Client: The target is a DUF721 domain-containing protein from Burkholderiales: MRRPDAPPAPKTGGPAVPDPTPISQALAQHQGLARLGLLMQESQRRMALVAPALPGAMTRFVKPGPIDEDGWTLLAANAAVAAKLRQLQPRLEARLQEQGLQPSRVRIKVQQG

The starting nanobody is: QGQLVESGGGLVQPGGSLRLSCADAGSKKFIYAMGWYRQAPGKERELVARILSNGDTSYADFVKGRFTISRDNAKSTLYLQMNSLKPEDTAMYYCAKVIVKRDGSEYEYWGQGTRVTVSA

In silico complex, binder last:
């Protein structure tokens, strides 16, 4: 019989409580701006790792986008750039994988003007 | 979906060492934060150590340099090296991770725990 009080299923949030434990005492308790900064830092790190594999003229039309549990998004300035990025996608993913970054999946989206 | 699996717990004498491992088997997800909690009988669960995706670490005050958290991203494994163990360290130790979903929400996942007993 399982003793731990931690269920295997994921869970976030909960009932309203008084002041939570200090940030240094909680695994994931972050203020929103600090979390966004850390996620942006990871996105920029991945961009720096893949940028050398892009043709030089292309890099100014590509920006780092969001990272989440399943992958990282590159933002293309237009559909033509996105199409070229999709051709490079396996090489970009391989570069991230070579650096031990997980997930190495790269999603490509056109940035809305 | 991978599951967090802790190992490395056991019975150890005061002053001894143990290395806890937490495998995130089958999962290749981006992990925003990982860490170790512990819970002694009759006490509330408390954070022991935390490592963020950028490598930043933090430790509870009671650790006092005795424990070191580390992560091997290539193997998807989290470690806690515990040295100079004291009877007060006797507890169930849980590995936990936090992921960020595509919609920006956070989910915290827990392992089943591994028991550490430091006998006086």
């Amino acid at each position: 019989m399982r003793r731990p009080d931690a269920p295997p299923a994921p869970k976030t949030g909960g009932p309203a409580v008084p002041d939570p434990t200090p940030i240094s005492q909680a695994l994931a308790q972050h203020q929103g701006l600090a979390r966004l900064g850390l996620l942006m830092q990871e996105s920029q790190r991945r961009m720096a790792l893949v940028a050398p594999a892009l043709p030089g003229a292309m890099t100014r039309f590509v920006k780092p986008g969001p990272i989440d549990e399943d992958g990282w998004t590159l933002l293309a300035a237009n559909a033509a750039v996105a199409a070229k990025l999709r051709q490079l996608q396996p090489r970009l993913e391989a570069r991230l994988q070579e650096q031990g970054l997980q997930p190495s999946r790269v999603r490509i989206k056109v940035q809305q003007g | 979906q991978g599951q967090l699996v802790e190992s490395g717990g056991g019975l150890v004498q005061p002053g001894g060492s143990l290395r806890l491992s937490c495998a995130d088997a089958g999962s290749k997800k981006f992990i925003y934060a990982m860490g170790w909690y512990r819970q002694a009988p009759g006490k509330e669960r408390e954070l022991v150590a935390r490592i963020l995706s950028n490598g930043d670490t933090s430790y509870a005050d009671f650790v006092k340099g005795r424990f070191t958290i580390s992560r091997d991203n290539a193997k998807s494994t989290l470690y806690l090296q515990m040295n100079s163990l004291k009877p007060e360290d006797t507890a169930m130790y849980y590995c936990a991770k936090v992921i960020v979903k595509r919609d920006g929400s956070e989910y915290e996942y827990w392992g089943q725990g591994t028991r550490v007993t430091v006998s006086a």

Consultant: All structures and binding effects here are computed predictions, not measurements.

Client: Numbering sequentially along each chain, should we expect the binder to improve with S27L, F30M and Y109E?

Consultant: Binder Phe30 lies against target Leu39, Glu42, Ile67, Asp68, Glu69 and Pro103, sharing a backbone hydrogen bond with Glu69. Ser27 grazes target Gln102, and Tyr109 has no steady partner. Expect a large decline, so the start remains the running best. No reliable pose emerges; losing the well-surrounded ring may matter, but the swaps cannot be separated.

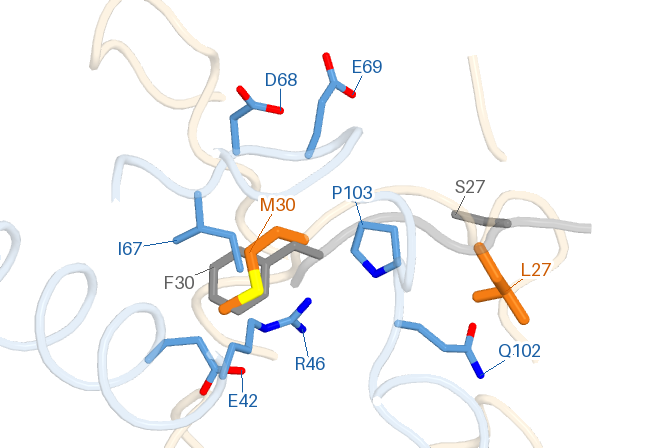
F30M and S27L overlaid on the earlier pose near target Glu42, Ile67, Glu69 and Gln102, with old side chains gray, new ones orange and target residues blue. In every panel, a dashed line is a polar contact in that particular model; some don't hold up in repeat predictions, and the text doesn't count them.

Client: Do S53Y and E106D help or hurt?

Consultant: Ser53 in CDR2 brushes target Leu38 and Glu42, while Glu106 in CDR3 forms a salt bridge with target Arg35. The prediction is neither, so we keep neither swap. Tyr53 meets target Leu39 and Glu42, and the shorter Asp106 keeps the bridge. Losses elsewhere, including binder Asn54's hydrogen bond to target Gln41, may offset the added packing.

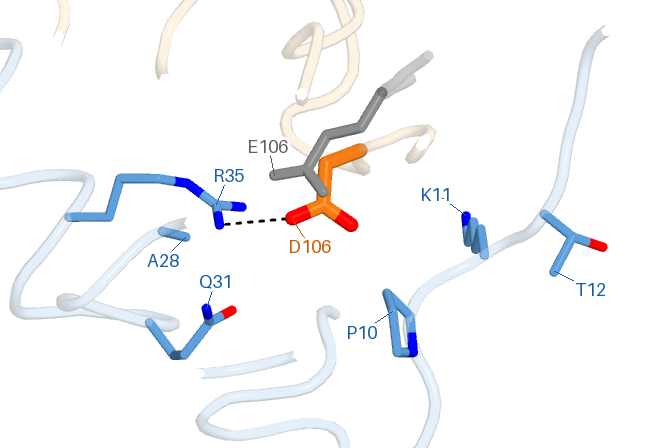
E106D with target Ala28, Gln31 and Arg35.

Client: What is the net effect of F30I with Y107R?

Consultant: Phe30 in CDR1 spans a target helix and the stretch around target Ile67; Tyr107 has no lasting contact. A large net loss in binding is predicted. The variant cannot be placed confidently, though branched isoleucine may be a poor substitute for the flat ring.

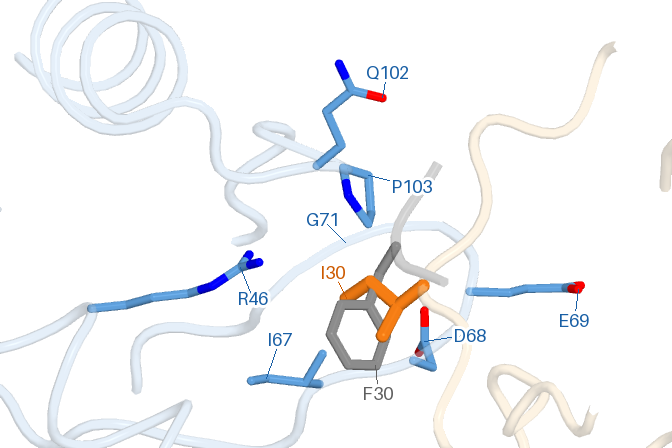
F30I with target Ile67, Asp68, Glu69 and Pro103.

Client: If we introduce K29L and K101R, should the binder improve?

Consultant: Both lysines form salt bridges with target Glu69, and Lys29 also pairs with target Asp70. No, expect a decline. The new pose is uncertain. Arginine keeps its position positive whereas leucine does not, so lost pairing with this acidic loop is a plausible cause.

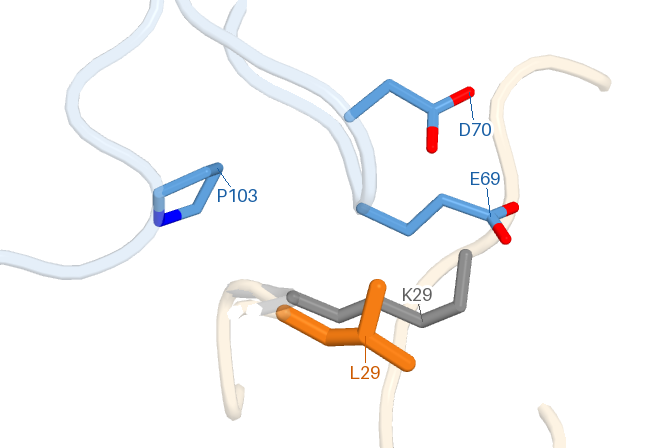
K29L with target Glu69, Asp70 and Pro103.

Client: Does K29N with G104W help or hurt?

Consultant: Lys29 pairs with those two target acids, and Gly104 in CDR3 just reaches target Arg35. It hurts predicted binding, and no dependable pose results. Neutral asparagine cannot replace the salt bridges, though bulky tryptophan could also disturb CDR3.

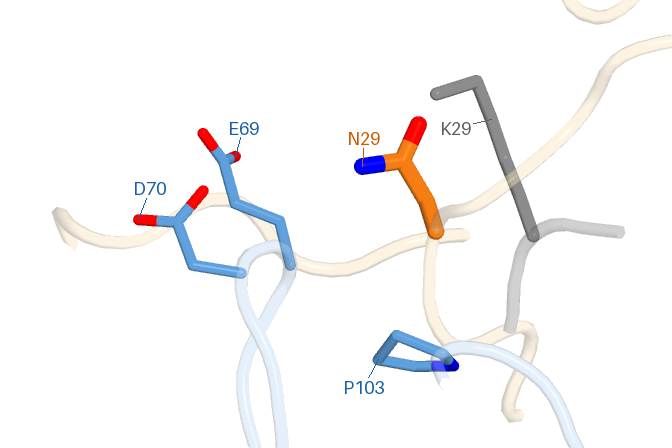
K29N with target Glu69, Asp70 and Pro103.

Client: What is the net effect of Y32N, A96Y and E106A?

Consultant: Tyr32 in CDR1 hydrogen-bonds to target His30 and rests against target Arg35, Leu38 and Leu39. Ala96 grazes target Leu27, and Glu106 pairs with target Arg35. A net loss is predicted. The new contacts are unresolved, but removing two partners of that arginine could be costly.

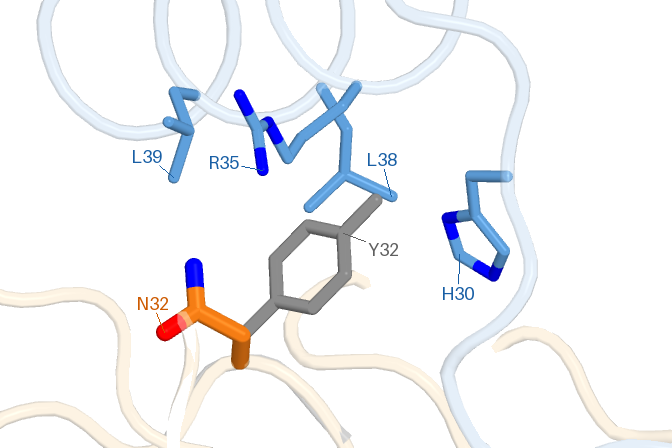
Y32N overlaid on the earlier pose, with target His30, Arg35, Leu38 and Leu39.

Client: Should we expect improvement from R50F, K101Y and G104Q?

Consultant: Arg50 in CDR2 touches target Leu27, Lys101 pairs with target Glu69, and Gly104 skims target Arg35. No, expect no meaningful change, so the start stays. Phe50 covers target Ala26, Leu27 and His30, Tyr101 touches target Glu69 without a charge, and Gln104 adds little. Broader packing may balance the loss of both lysine bridges to that glutamate.

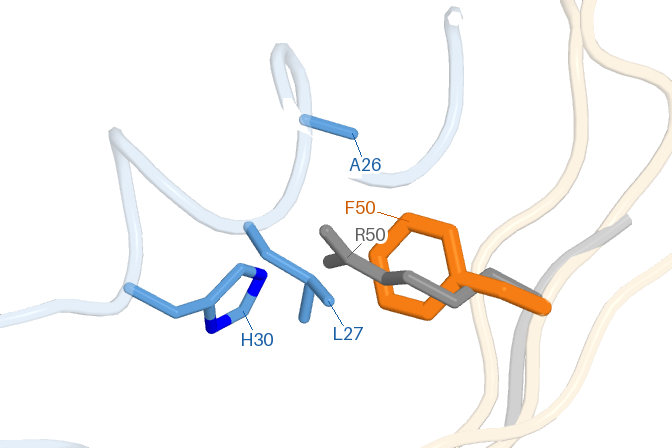
R50F with target Ala26, Leu27 and His30, the old binder overlaid on the new pose.

Client: Do R102Q, G104E and Y109D help or hurt?

Consultant: Binder Arg102 touches target Asp68 but sits near the like charge of target Arg107. Gly104 skims target Arg35, and Tyr109 has no regular partner. Neither, by prediction, so these are dropped. Binder Gln102 keeps the aspartate contact without the repulsion, and Glu104 gains a backbone hydrogen bond with target Arg35. Phe30 loses target Asp68, perhaps cancelling those gains.

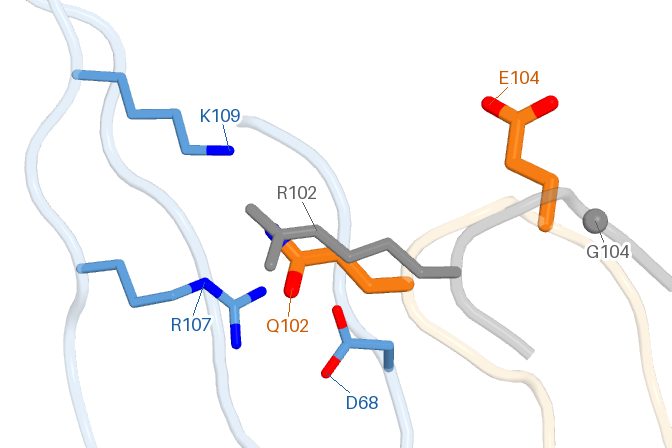
R102Q and G104E with target Asp68, Arg107 and Lys109.

Client: What is the net effect of Y32F, A33N and Y109T?

Consultant: Tyr32 hydrogen-bonds to target His30, Ala33 sits against target Leu27, and Tyr109 makes no stable contact. A large net loss is predicted, with no trustworthy pose. Phenylalanine lacks the hydroxyl, and polar asparagine may suit the leucine poorly, but neither explanation is isolated.

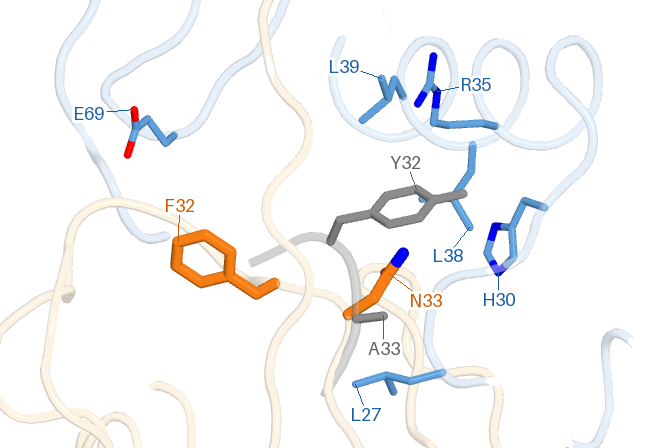
Y32F and A33N overlaid on the earlier pose, with target Leu27, His30, Arg35 and Leu38.

Client: Would K29E, S53R and Y109F improve the binder?

Consultant: Lys29 bridges to target Glu69 and Asp70, Ser53 brushes target Leu38 and Glu42, and Tyr109 holds nothing steadily. No, expect a steep decline. The pose is unreliable, but glutamate would probably repel the acidic loop. All three variants lacking Lys29 fare worse, though each carries other swaps.

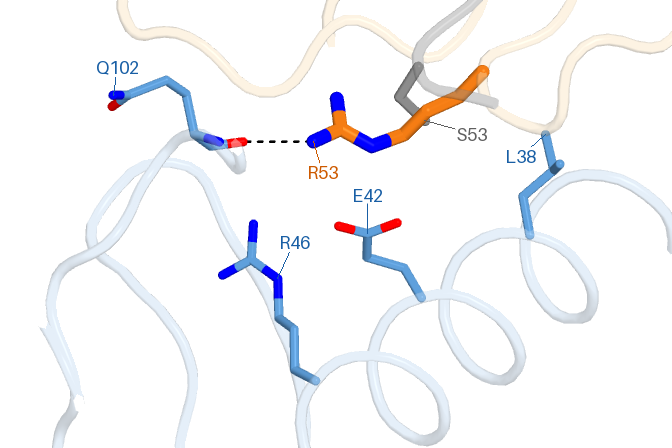
S53R with target Leu38, Glu42 and Arg46.

Client: Do Y32L, S105G and Y107E help or hurt?

Consultant: Tyr32 contacts target His30, Arg35, Leu38 and Leu39, while Ser105 and Tyr107 in CDR3 lack steady partners. They help predicted binding, and this variant becomes the running best. Leu32 gives up the histidine but keeps the other three contacts, suggesting that an aliphatic side chain suffices against this helix. Gly105 grazes target Arg35, Glu107 finds no steady partner, and the shifted pose brings binder Lys28 against target Gln102. No single swap can take the credit.

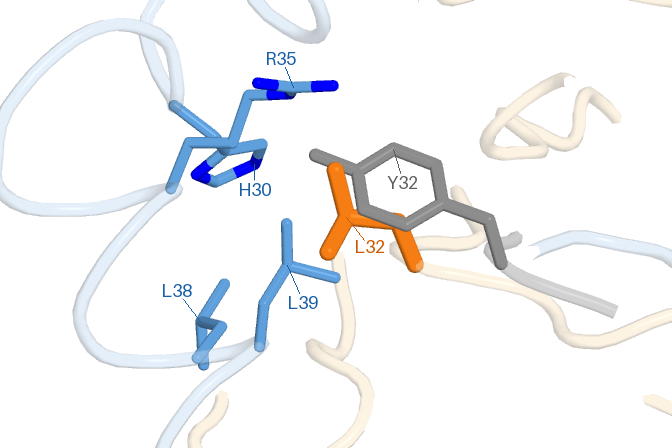
Y32L with target His30, Arg35, Leu38 and Leu39.

Client: What is the net effect of adding F30L and E108V to that running best?

Consultant: Phe30 now touches target Glu42 and Ile67 and keeps its backbone bond to target Glu69. Glu108 hydrogen-bonds to target Ser24. Expect a large net loss. There is no clear pose to inspect, but valine's side chain cannot hydrogen-bond, and leucine offers less surface than the ring.

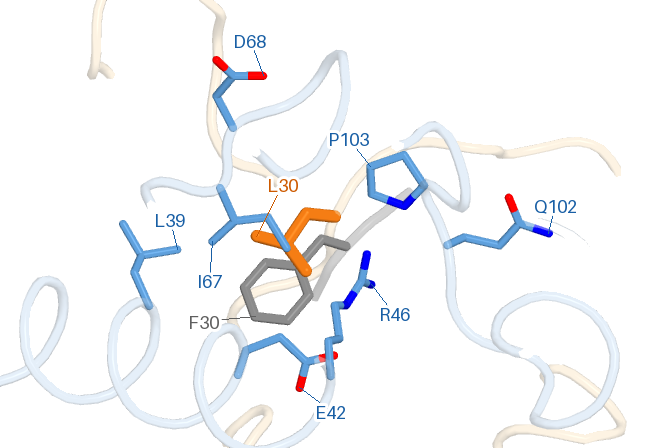
F30L with target Leu39, Glu42, Ile67 and Pro103.

Client: Should we expect improvement if F30L comes with S53L instead?

Consultant: Phe30 has those same contacts, and Ser53 only brushes target Leu38. No, expect no meaningful change; the running best stands. Leu30 settles against target Ile67, Asp68 and Pro103, and Leu53 reaches target Glu42. Leucine can therefore be tolerated at position 30, which casts suspicion on E108V in the previous variant, unless S53L compensates here.

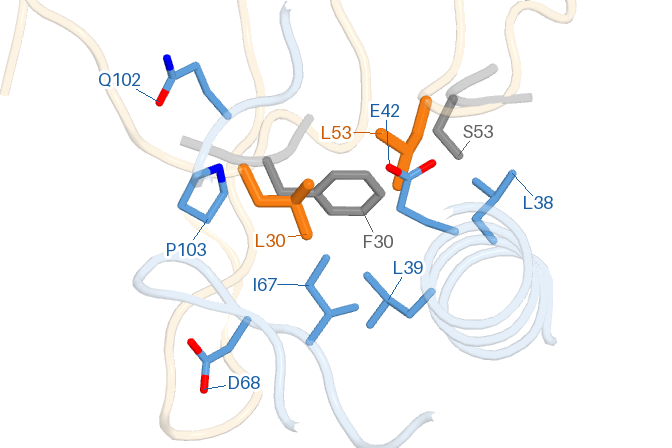
F30L and S53L with target Glu42, Ile67, Asp68 and Pro103.

Client: Does S53L with R102G help or hurt?

Consultant: Ser53 grazes target Leu38. Arg102 now touches target Asp68 and bridges to target Asp70, close to target Arg105 and Arg107. The pair is predicted to hurt badly. Leu53 meets target Leu38 and Glu42, and Gly102 makes a backbone hydrogen bond to target Glu69. However, Phe30 loses its own bond to that residue, and binder Val98 moves from target Leu27 to Ile23 and Ser24. The rearrangement may be responsible, but the contacts do not settle it.

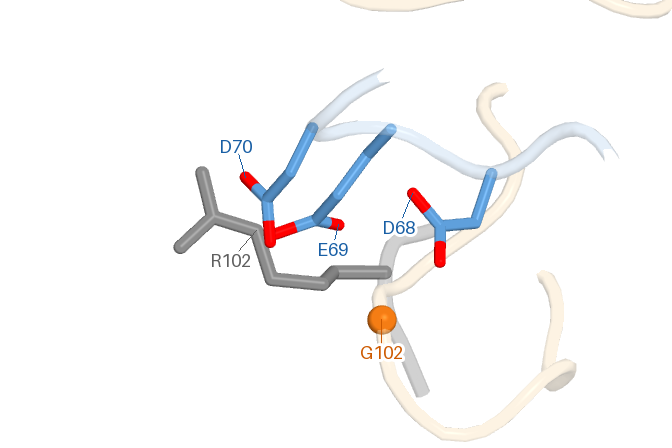
R102G with target Asp68, Glu69 and Asp70.

Client: What is the net effect of V100F with R102G?

Consultant: Val100 in CDR3 touches target Leu39 and shares a backbone hydrogen bond with target Glu69; Arg102 pairs with target Asp70. A net gain is predicted, and both swaps join the running best. Phe100 stretches across target Arg35, Leu39 and Asp68, while Gly102 only skims target Glu69. The larger ring plausibly outweighs lost contacts, including Phe30's backbone bond. Since R102G appears in both a loss and a gain, removing that arginine is no general remedy.

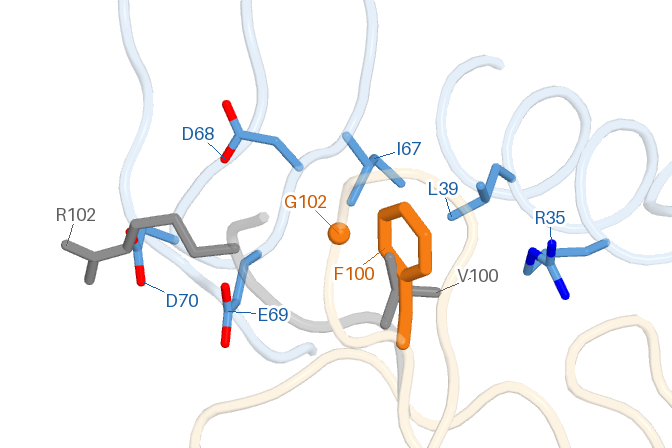
V100F and R102G with target Arg35, Leu39, Asp68 and Glu69.

Client: If we introduce F30N, L32Y and F100R, should the binder improve?

Consultant: Phe30 now rests on target Leu39 and Glu42, Leu32 on target Arg35 and Leu38, and Phe100 on target Arg35, Leu39 and Asp68. No, expect a large decline. No convincing pose emerges. Replacing both rings with polar groups probably strips packing from target Leu39, and Arg100 could repel target Arg35.

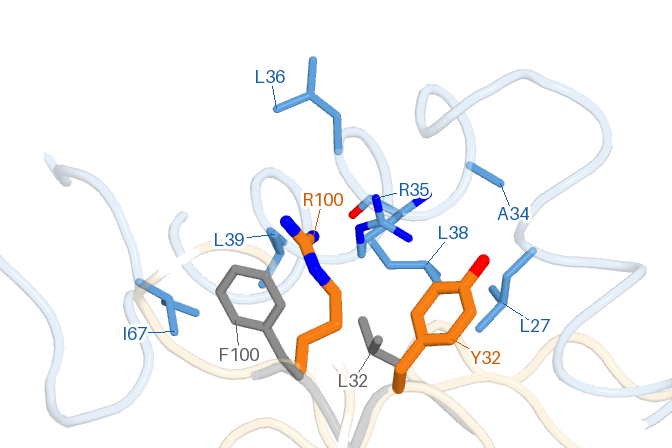
F100R and L32Y overlaid on the earlier pose, with target Arg35, Leu38 and Leu39.

Client: Do R50V, F100L and E107Y help or hurt?

Consultant: Arg50 now lies against target Ile23, Phe100 has its three partners, and Glu107 has no steady one. They hurt predicted binding greatly. Val50 keeps the isoleucine contact and Tyr107 stays unengaged, but Leu100 reaches only target Leu39. Hydrogen bonds from Gly104 to target Arg35 and from Glu108 to target Ser24 also disappear. This fits a need for the ring's reach, although the other swaps may contribute.

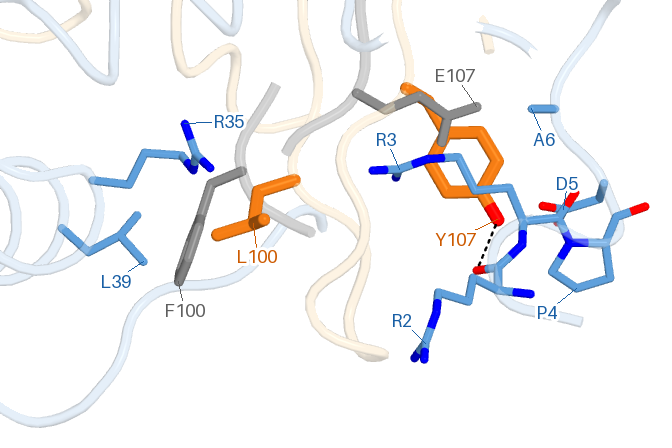
F100L and E107Y with target Arg35, Leu39 and the stretch from Arg2 to Ala6.

Client: Which design is best overall?

Consultant: The one carrying Y32L, V100F, R102G, S105G and Y107E. It is predicted to bind far better than the start, with moderate confidence in its interface. Its sequence is: QGQLVESGGGLVQPGGSLRLSCADAGSKKFILAMGWYRQAPGKERELVARILSNGDTSYADFVKGRFTISRDNAKSTLYLQMNSLKPEDTAMYYCAKVIFKGDGGEEEYWGQGTRVTVSA

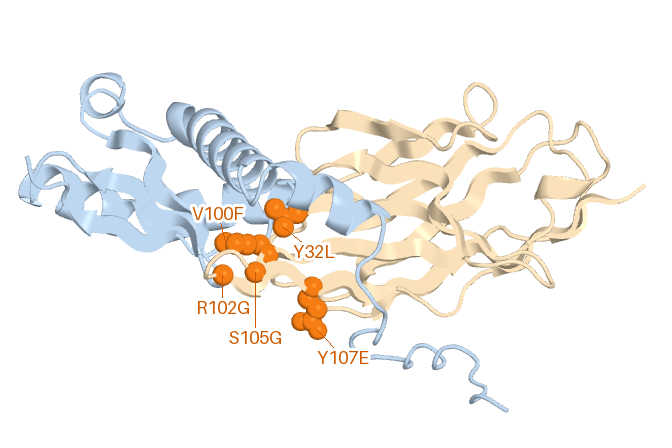
The whole final complex, with the target pale blue, the binder pale orange and side chains that differ from the start as orange spheres.

Client: What does this target want from a binder?

Consultant: The predictions favor hydrophobic cover for the target helix bearing Arg35, Leu38 and Leu39: phenylalanine at binder position 100, leucine at 32, and phenylalanine at 30, where leucine is tolerated in one setting. Binder Tyr37, Leu47, Arg50 and Val98 form a second patch around target Ile23.

Around that packing, they favor complementary polar partners: Lys29 and Lys101 facing the target's acidic Glu69 and Asp70 loop, an acid at 106 for target Arg35, and hydrogen bonds from Glu108 to target Ser24 and Asn54 to target Gln41.

They argue against neutralizing or reversing Lys29, making positions 30, 32 or 100 strongly polar, shrinking Phe100, or making Glu108 hydrophobic. Because every variant combines swaps, each of these preferences remains an inference.